# Reading a nanobody interface through its substitutions

The starting design is a nanobody that meets a Bacteroidota lipoyl-binding domain-containing protein with all three CDR loops and part of its framework. Structures and binding outcomes here are all computed, not measured.

Target: MKYDILVTEQGEYKTTFSRKYLIRKNYAPLNIKNVISAIPGTIIKLNIALKDEVAEGDVLLELDAMKMHNKILAPMSGIIKSIHVTEGVRVPKNFLMVEFE

Starting nanobody: QVQLVESGGGVVQPGRSLRLSCAASGSISSIDVMGWYRQAPGKQRELVASISISDGKANYADSVKGRFTISRDNSKNTMYLQMNSLKPEDTAVYYCYALNDSRGRSGYPSYKAYWGQGTQVTVSS

Predicted starting complex, target first:
Amino acid sequence: MKYDILVTEQGEYKTTFSRKYLIRKNYAPLNIKNVISAIPGTIIKLNIALKDEVAEGDVLLELDAMKMHNKILAPMSGIIKSIHVTEGVRVPKNFLMVEFE
Amino acid sequence: QVQLVESGGGVVQPGRSLRLSCAASGSISSIDVMGWYRQAPGKQRELVASISISDGKANYADSVKGRFTISRDNSKNTMYLQMNSLKPEDTAVYYCYALNDSRGRSGYPSYKAYWGQGTQVTVSS
Repeated sequence: MKYDILVTEQGEYKTTFSRKYLIRKNYAPLNIKNVISAIPGTIIKLNIALKDEVAEGDVLLELDAMKMHNKILAPMSGIIKSIHVTEGVRVPKNFLMVEFE
Repeated sequence: QVQLVESGGGVVQPGRSLRLSCAASGSISSIDVMGWYRQAPGKQRELVASISISDGKANYADSVKGRFTISRDNSKNTMYLQMNSLKPEDTAVYYCYALNDSRGRSGYPSYKAYWGQGTQVTVSS
């Protein structure tokens, strides 16, 4: 079992936790605020606007990748800072779509 | 209402460079993101690059990373795409686009996208 770090609003880091939390509060890559396309596809629907407050797991947009209708979910709770895509345009792989504040 | 006008396209040999310009006019104070997409004959419109107006953060398709650079001249409301090391597969009509954030601020997702009429880039031997 490995230790987790708790990040608070004061910026403190603590290594404490029960077993259940070891797999959740990881320190995601430095770009956790960046929602990047994992596959190329066409933007079918954009469920957000700038400055929206969203919860982790909310649907941000829907991407049609040839065979599948993919819902792209919020990786964190927060406020939408920028949107780089628009409906009807094909996004390539590894393209920034949405950024959080 | 926003108007976008592209310029700078042309015919060039492989390995050469071009710089595209996109001049924005009209109700531009609420534009949050500008960028470029391209469309080759028989293909879908594909995003190439984008830039956030507020912090200048740039974003690129993998196919153009290291060759293309998007930038903005704050004083002229003009966005540029510097295209270096051009390849035949870069041949397309290039369109700039702008995303306006102030008209989509409601509980229902709503935004407005603007784009220009396009400028042809042809890379041929």

Numbering is sequential along each chain, with no antibody scheme. Framework Leu47 rests on target Val85, Val89, Val91 and Phe95, while Glu46 forms a salt bridge with target Arg90. The nanobody's Val33, Ser50, Tyr97 and Leu99 gather around target His84, and CDR3 extends to target Leu46 through Leu50.

Each round modifies the parent sequence, meaning the best design so far, and is compared with it.

## Round 1: lysine in place of Tyr97

What does a positive charge do here in CDR3?

Result: Predicted affinity falls sharply. Tyr97 hydrogen-bonds to the backbone of target His84, whereas the lysine variant cannot be placed reliably. A flexible, charged chain may be a poor replacement for the ring.

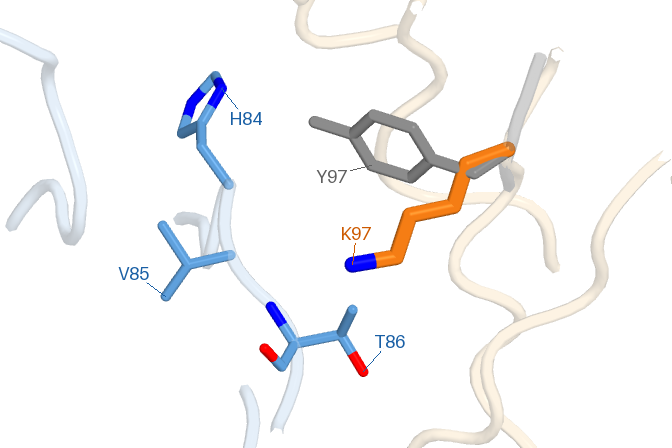
Lys97 overlaid on the parent's pose near target His84, Val85 and Thr86, with the old side chain gray, the new orange and the target blue. Dashes in these pictures mark polar contacts in a single prediction; the description keeps to bonds found in a majority of the models.

## Round 2: serine in place of Tyr108, asparagine in place of Tyr111

How does CDR3 fare without these rings?

Result: The modelled interaction gets stronger, and both substitutions are kept. Position 108 makes no lasting contact either way. Asn111 retains target Leu46 but gives up tyrosine's contacts with Thr86 and Glu87. Meanwhile, nanobody Leu99 gains target Val85 and Thr86, and Asp101 trades packing on target Leu50 for a backbone hydrogen bond. The loop may settle better, though neither substitution can take sole credit.

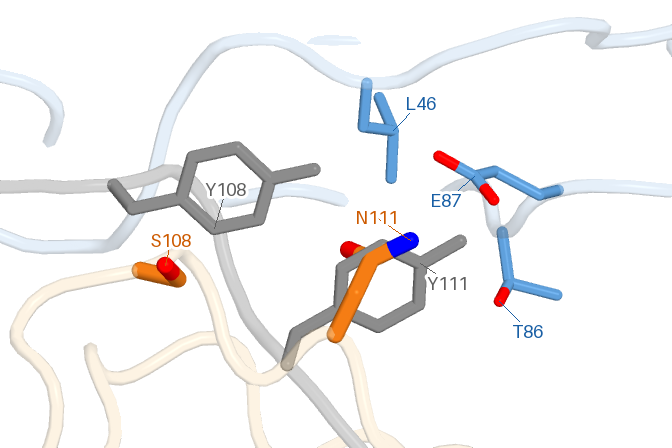
Asn111 and Ser108, with target Leu46, Thr86 and Glu87.

## Round 3: threonine in place of Ser102

Does an extra methyl matter here in CDR3?

Result: Predicted affinity holds steady. Serine grazes target Ala49 and Leu50, and threonine only Ala49, so neither offers much contact.

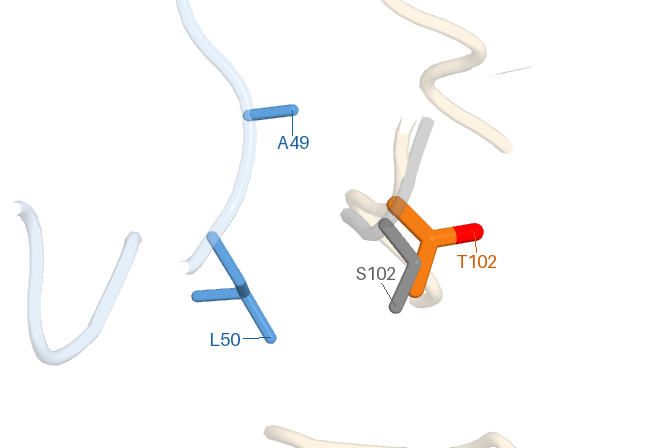
Thr102 near target Ala49 and Leu50.

## Round 4: serine in place of Asp32, arginine in place of Ser50

What follows from shrinking a CDR1 residue and enlarging one in CDR2?

Result: The variant badly underperforms in silico. In the parent, Asp32 lies against target Leu50 and Ser50 hydrogen-bonds to target His84; now no dependable pose emerges. Arginine may crowd His84, but either substitution could contribute.

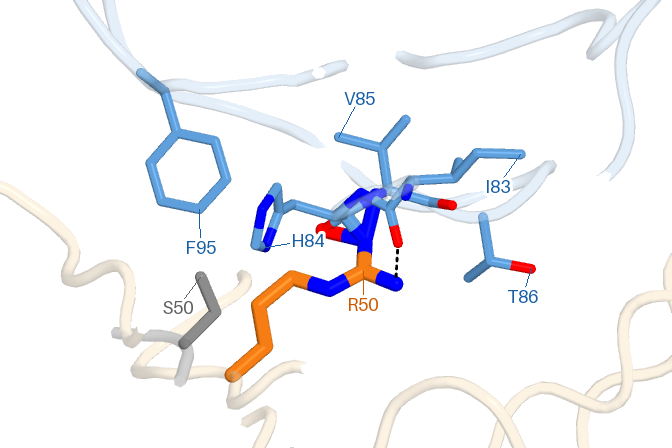
Arg50 with target His84, Val85 and Phe95.

## Round 5: glutamine in place of Asn59, glycine in place of Ala113

How do a longer CDR2 amide and a trimmed CDR3 residue fare?

Result: Predicted affinity drops steeply, and the pose becomes uncertain. The parent's Asn59 contacts target Phe95 and Leu96 and hydrogen-bonds to the Leu96 backbone, while Ala113 touches target Thr86. Glutamine may overreach and glycine removes a methyl, but their effects are inseparable.

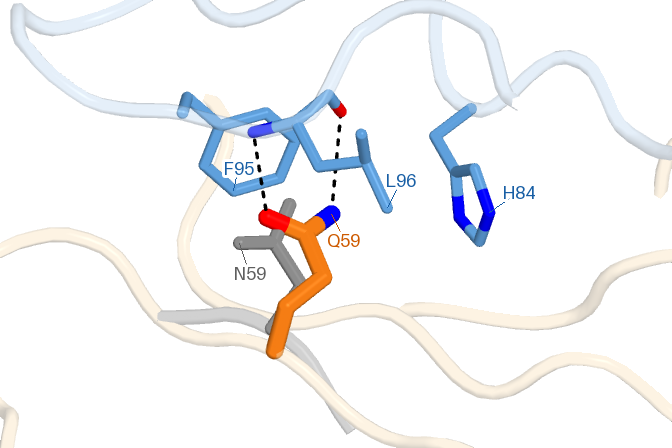
Gln59 with target His84, Phe95 and Leu96.

## Round 6: leucine in place of Arg103

What does removing this CDR3 charge do?

Result: The modelled interaction is about as strong as before. Leucine loses arginine's contact with target Ala49 and salt bridge to Asp52, and nanobody Asp101 loses its backbone bond. Nanobody Arg105 takes over the salt bridge, perhaps compensating.

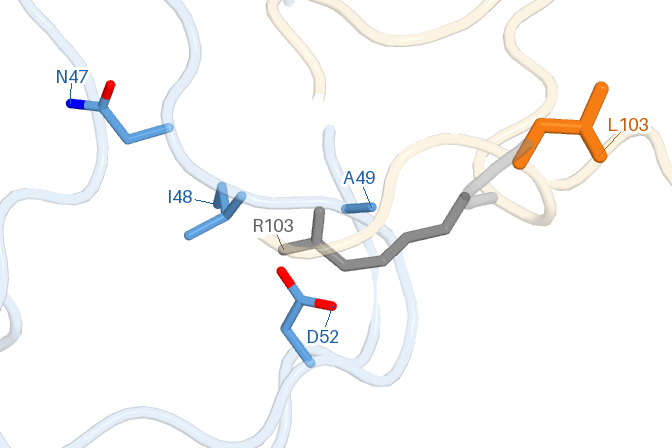
Leu103 with target Ala49 and Asp52.

## Round 7: histidine in place of Ser50

How does a ring suit this CDR2 position?

Result: Far weaker binding is predicted, with no trustworthy pose. Serine fits against target His84 and hydrogen-bonds to it. Like the arginine result, this suggests little room for a large side chain.

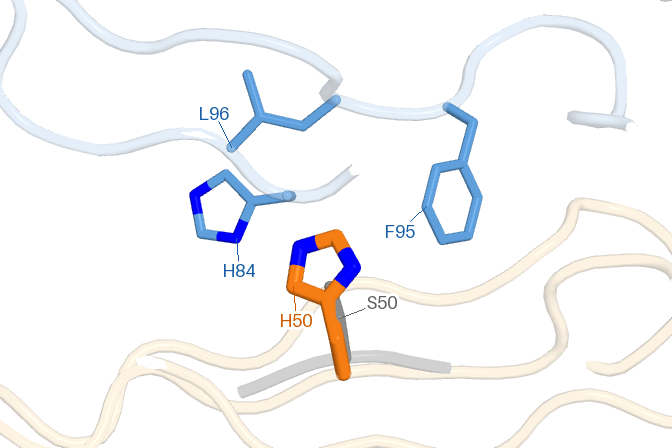
His50 with target His84, Phe95 and Leu96.

## Round 8: aspartate in place of Gly56, asparagine in place of Asp101

What if CDR2 gains an acid and CDR3 loses one?

Result: Predicted affinity rises, and this becomes the parent sequence. Position 56 stays clear of the target. Asn101 keeps the backbone bond to target Leu50 and contact with Ile83, adding packing on Leu50 and a hydrogen bond to the Ile83 backbone. An amide can donate to a carbonyl where a carboxylate cannot, which may explain the gain, although Asp56 could contribute.

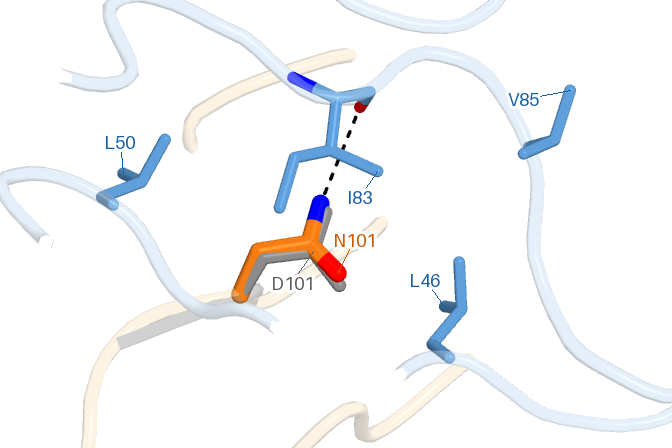
Asn101 with target Leu50 and Ile83.

## Round 9: tyrosine in place of Ile51, serine in place of Leu99

How do added bulk in CDR2 and a small polar CDR3 residue combine?

Result: The pair underperforms in silico. Position 51 still just brushes target His84. Leu99 covers target His84, Val85 and Thr86, but serine only skims Thr86, and nanobody Asn101 loses its bond to Ile83. Lost hydrophobic packing plausibly outweighs gains elsewhere, though tyrosine may share responsibility.

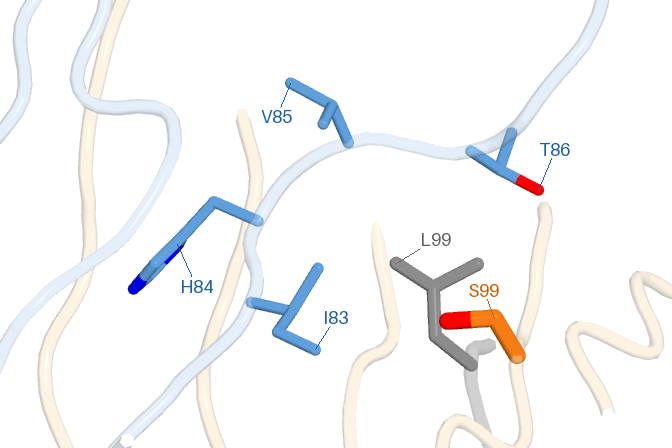
Ser99 with target His84, Val85 and Thr86.

## Round 10: alanine in place of Ser52

Does this CDR2 hydroxyl matter?

Result: Predicted affinity hardly moves. Both residues only graze target Ser82 and His84, so the hydroxyl appears dispensable.

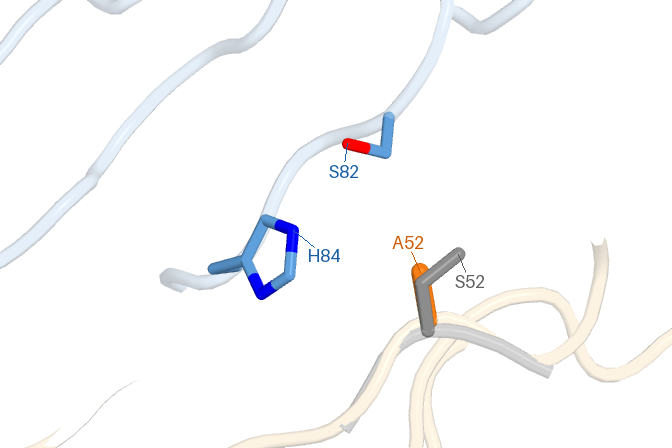
Ala52 near target Ser82 and His84.

## Round 11: alanine in place of Ser102, valine in place of Asn111

What do two nonpolar CDR3 substitutions do?

Result: The variant roughly matches its parent in silico. Position 102 remains peripheral. Valine trades asparagine's packing on target Leu46 for glancing contact with Leu46 and Thr86, suggesting that asparagine contributes little.

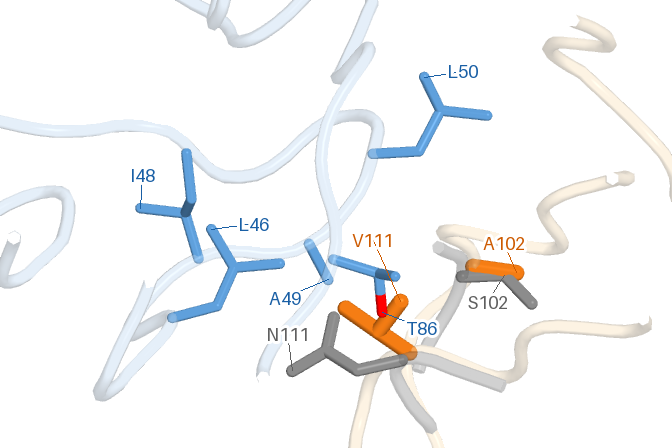
Val111 and Ala102, with target Leu46, Ala49, Leu50 and Thr86.

## Round 12: glutamine in place of Ser102

What does a longer polar chain do here in CDR3?

Result: Modelled binding stays level. Despite its reach, glutamine, like serine, merely brushes target Ala49 and Leu50.

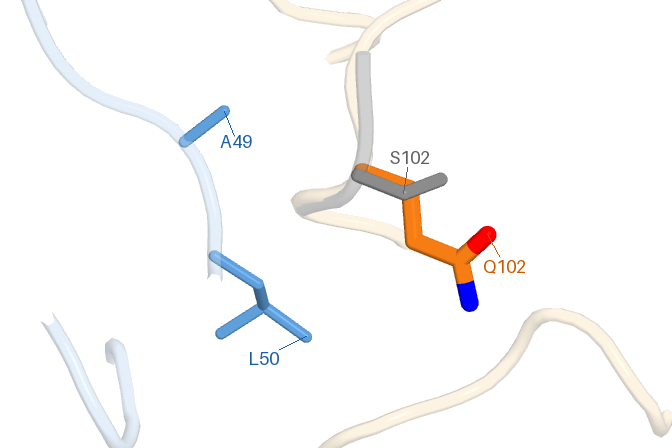
Gln102 near target Ala49 and Leu50.

## Round 13: tryptophan in place of Pro109

How does a large aromatic fare in CDR3?

Result: Predicted affinity is essentially unchanged. Tryptophan keeps proline's contacts with target Ile48 and Ala49, reaches Leu46 and hydrogen-bonds to the Ile48 backbone. The contacts do not explain why this brings no gain.

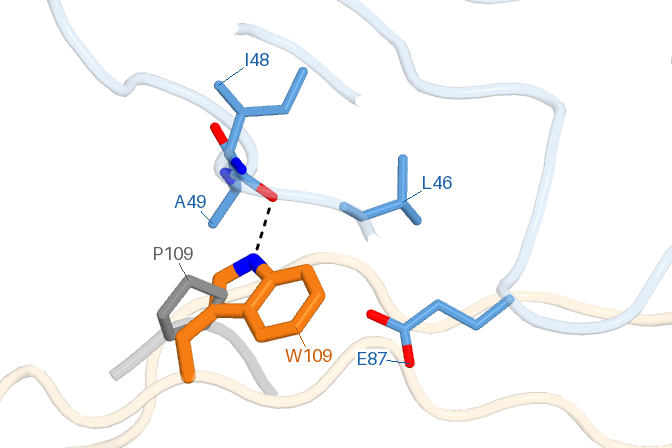
Trp109 with target Leu46, Ile48 and Ala49.

## Round 14: leucine in place of Asn101, serine in place of Pro109

What if one CDR3 position turns hydrophobic and another polar?

Result: The modelled interaction gets much weaker. Leu101 retains the Leu50 backbone bond but cannot hydrogen-bond through its side chain to target Ile83. Ser109 lets go of target Ile48 and Ala49, and nanobody Val33 and Leu99 lose target His84. Either substitution may be loosening the loop.

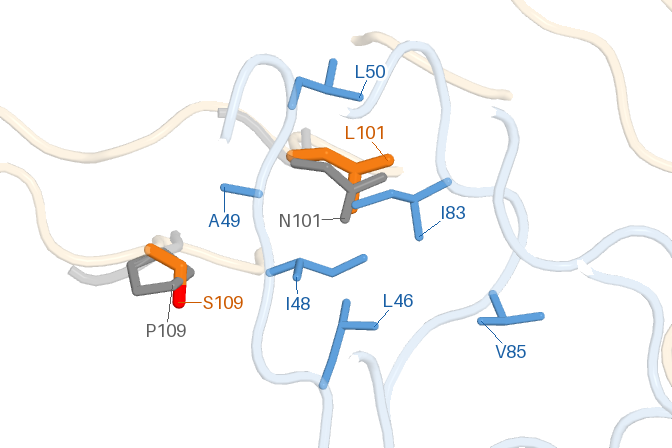
Leu101 and Ser109, with target Ile48, Ala49, Leu50 and Ile83.

## Round 15: lysine in place of Asn59, isoleucine in place of Leu99

How do a CDR2 charge and different CDR3 branching combine?

Result: Predicted affinity falls a long way. Lys59 still touches target Leu96 but loses the backbone bond and Phe95. Of leucine's partners, Ile99 keeps only target Val85. Both positions may need a particular shape, though neither is tested alone.

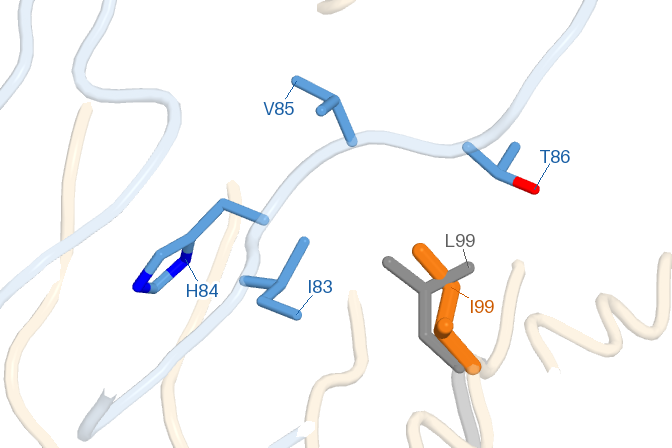
Ile99 with target His84, Val85 and Thr86.

## Round 16: proline in place of Ile51, methionine in place of Leu99

What comes of a rigid CDR2 residue and a flexible CDR3 one?

Result: This design trails far behind in silico. Methionine preserves leucine's contacts, and position 51 still grazes target His84. However, nanobody Asp55 and Lys57 lose their salt bridges to target Lys81 and Glu99 as CDR2 makes different contacts. Proline may distort that loop, though methionine is not ruled out.

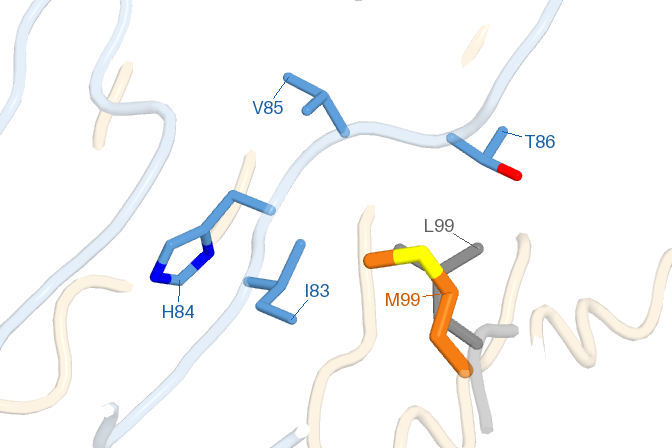
Met99 with target His84, Val85 and Thr86.

## Round 17: leucine in place of Ile51, arginine in place of Leu99

How does an isomer in CDR2 pair with a charge in CDR3?

Result: Modelled binding weakens greatly, leaving no convincing pose. Arginine puts a charge where leucine packs against target His84 through Thr86, a likelier problem than the conservative change at peripheral position 51, though this is unproven.

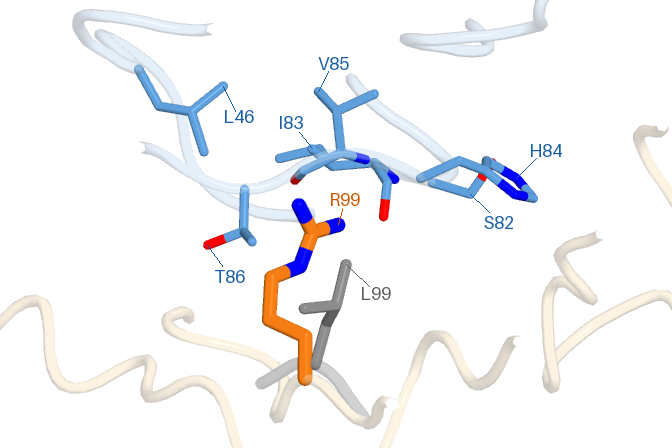
Arg99 overlaid on the parent's pose near target His84, Val85 and Thr86.

## Round 18: phenylalanine in place of Tyr97, valine in place of Ser102

What does removing two CDR3 hydroxyls do?

Result: Predicted affinity stays about the same. Phe97 loses the bond to the target His84 backbone and makes no lasting contact, while Val102 remains peripheral. Set beside round 1, this suggests that the ring matters more than its hydroxyl, perhaps by supporting the nanobody's own structure.

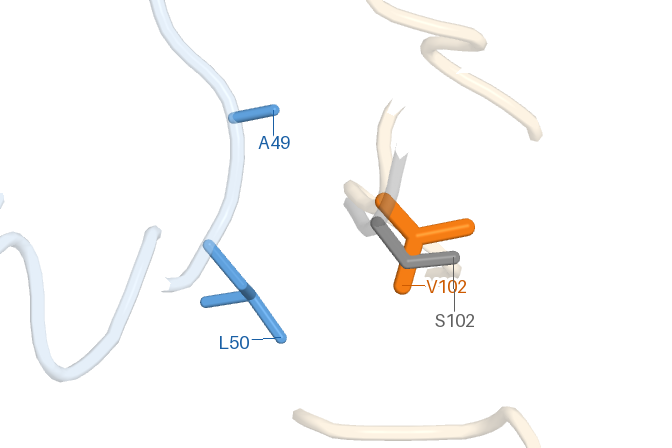
Val102 near target Ala49 and Leu50.

## Round 19: glutamine in place of Asn111

What does lengthening this CDR3 amide do?

Result: The variant outperforms its parent in silico and is kept. Gln111 retains target Leu46, adds packing on Thr86, and hydrogen-bonds to Thr86 and the Val85 backbone. The extra methylene probably brings the amide within reach, offsetting contacts lost by nanobody Leu99 and Ala113.

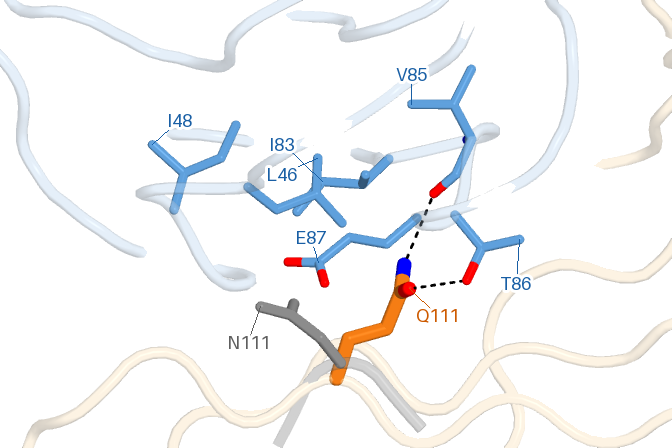
Gln111 with target Leu46, Val85 and Thr86.

## The final design

The best design carries Asp56, Asn101, Ser108 and Gln111. It has a confidently modelled interface and is predicted to bind far better than the start.

Final nanobody: QVQLVESGGGVVQPGRSLRLSCAASGSISSIDVMGWYRQAPGKQRELVASISISDDKANYADSVKGRFTISRDNSKNTMYLQMNSLKPEDTAVYYCYALNNSRGRSGSPSQKAYWGQGTQVTVSS

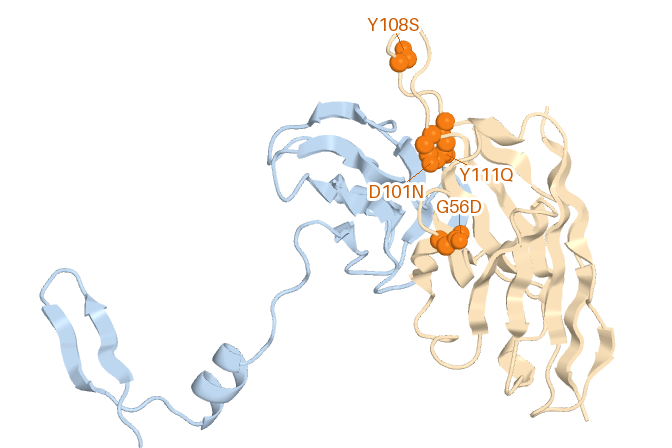
The final complex, with the target pale blue, the nanobody pale orange and side chains that differ from the start as orange spheres.

## What this target wants

The predictions favor a close fit around target His84 through Thr86: small serine at nanobody position 50, an aromatic ring at 97 and leucine at 99. They also favor amides that reach the target backbone, namely Asn59 to Leu96, Asn101 to Ile83 and Gln111 to Val85. The evidence at 59, 99 and 101 comes only from paired substitutions.

Framework Leu47 and the salt bridges from nanobody Glu46, Asp55 and Lys57 appear in both starting and final models, though none is tested directly. Positions 52, 102, 103 and 109 tolerate some change, but extra contacts alone need not raise predicted affinity.

The predictions argue against bulk at 50 and lysine at 97 and, less certainly, against charge at 99 and proline at 51.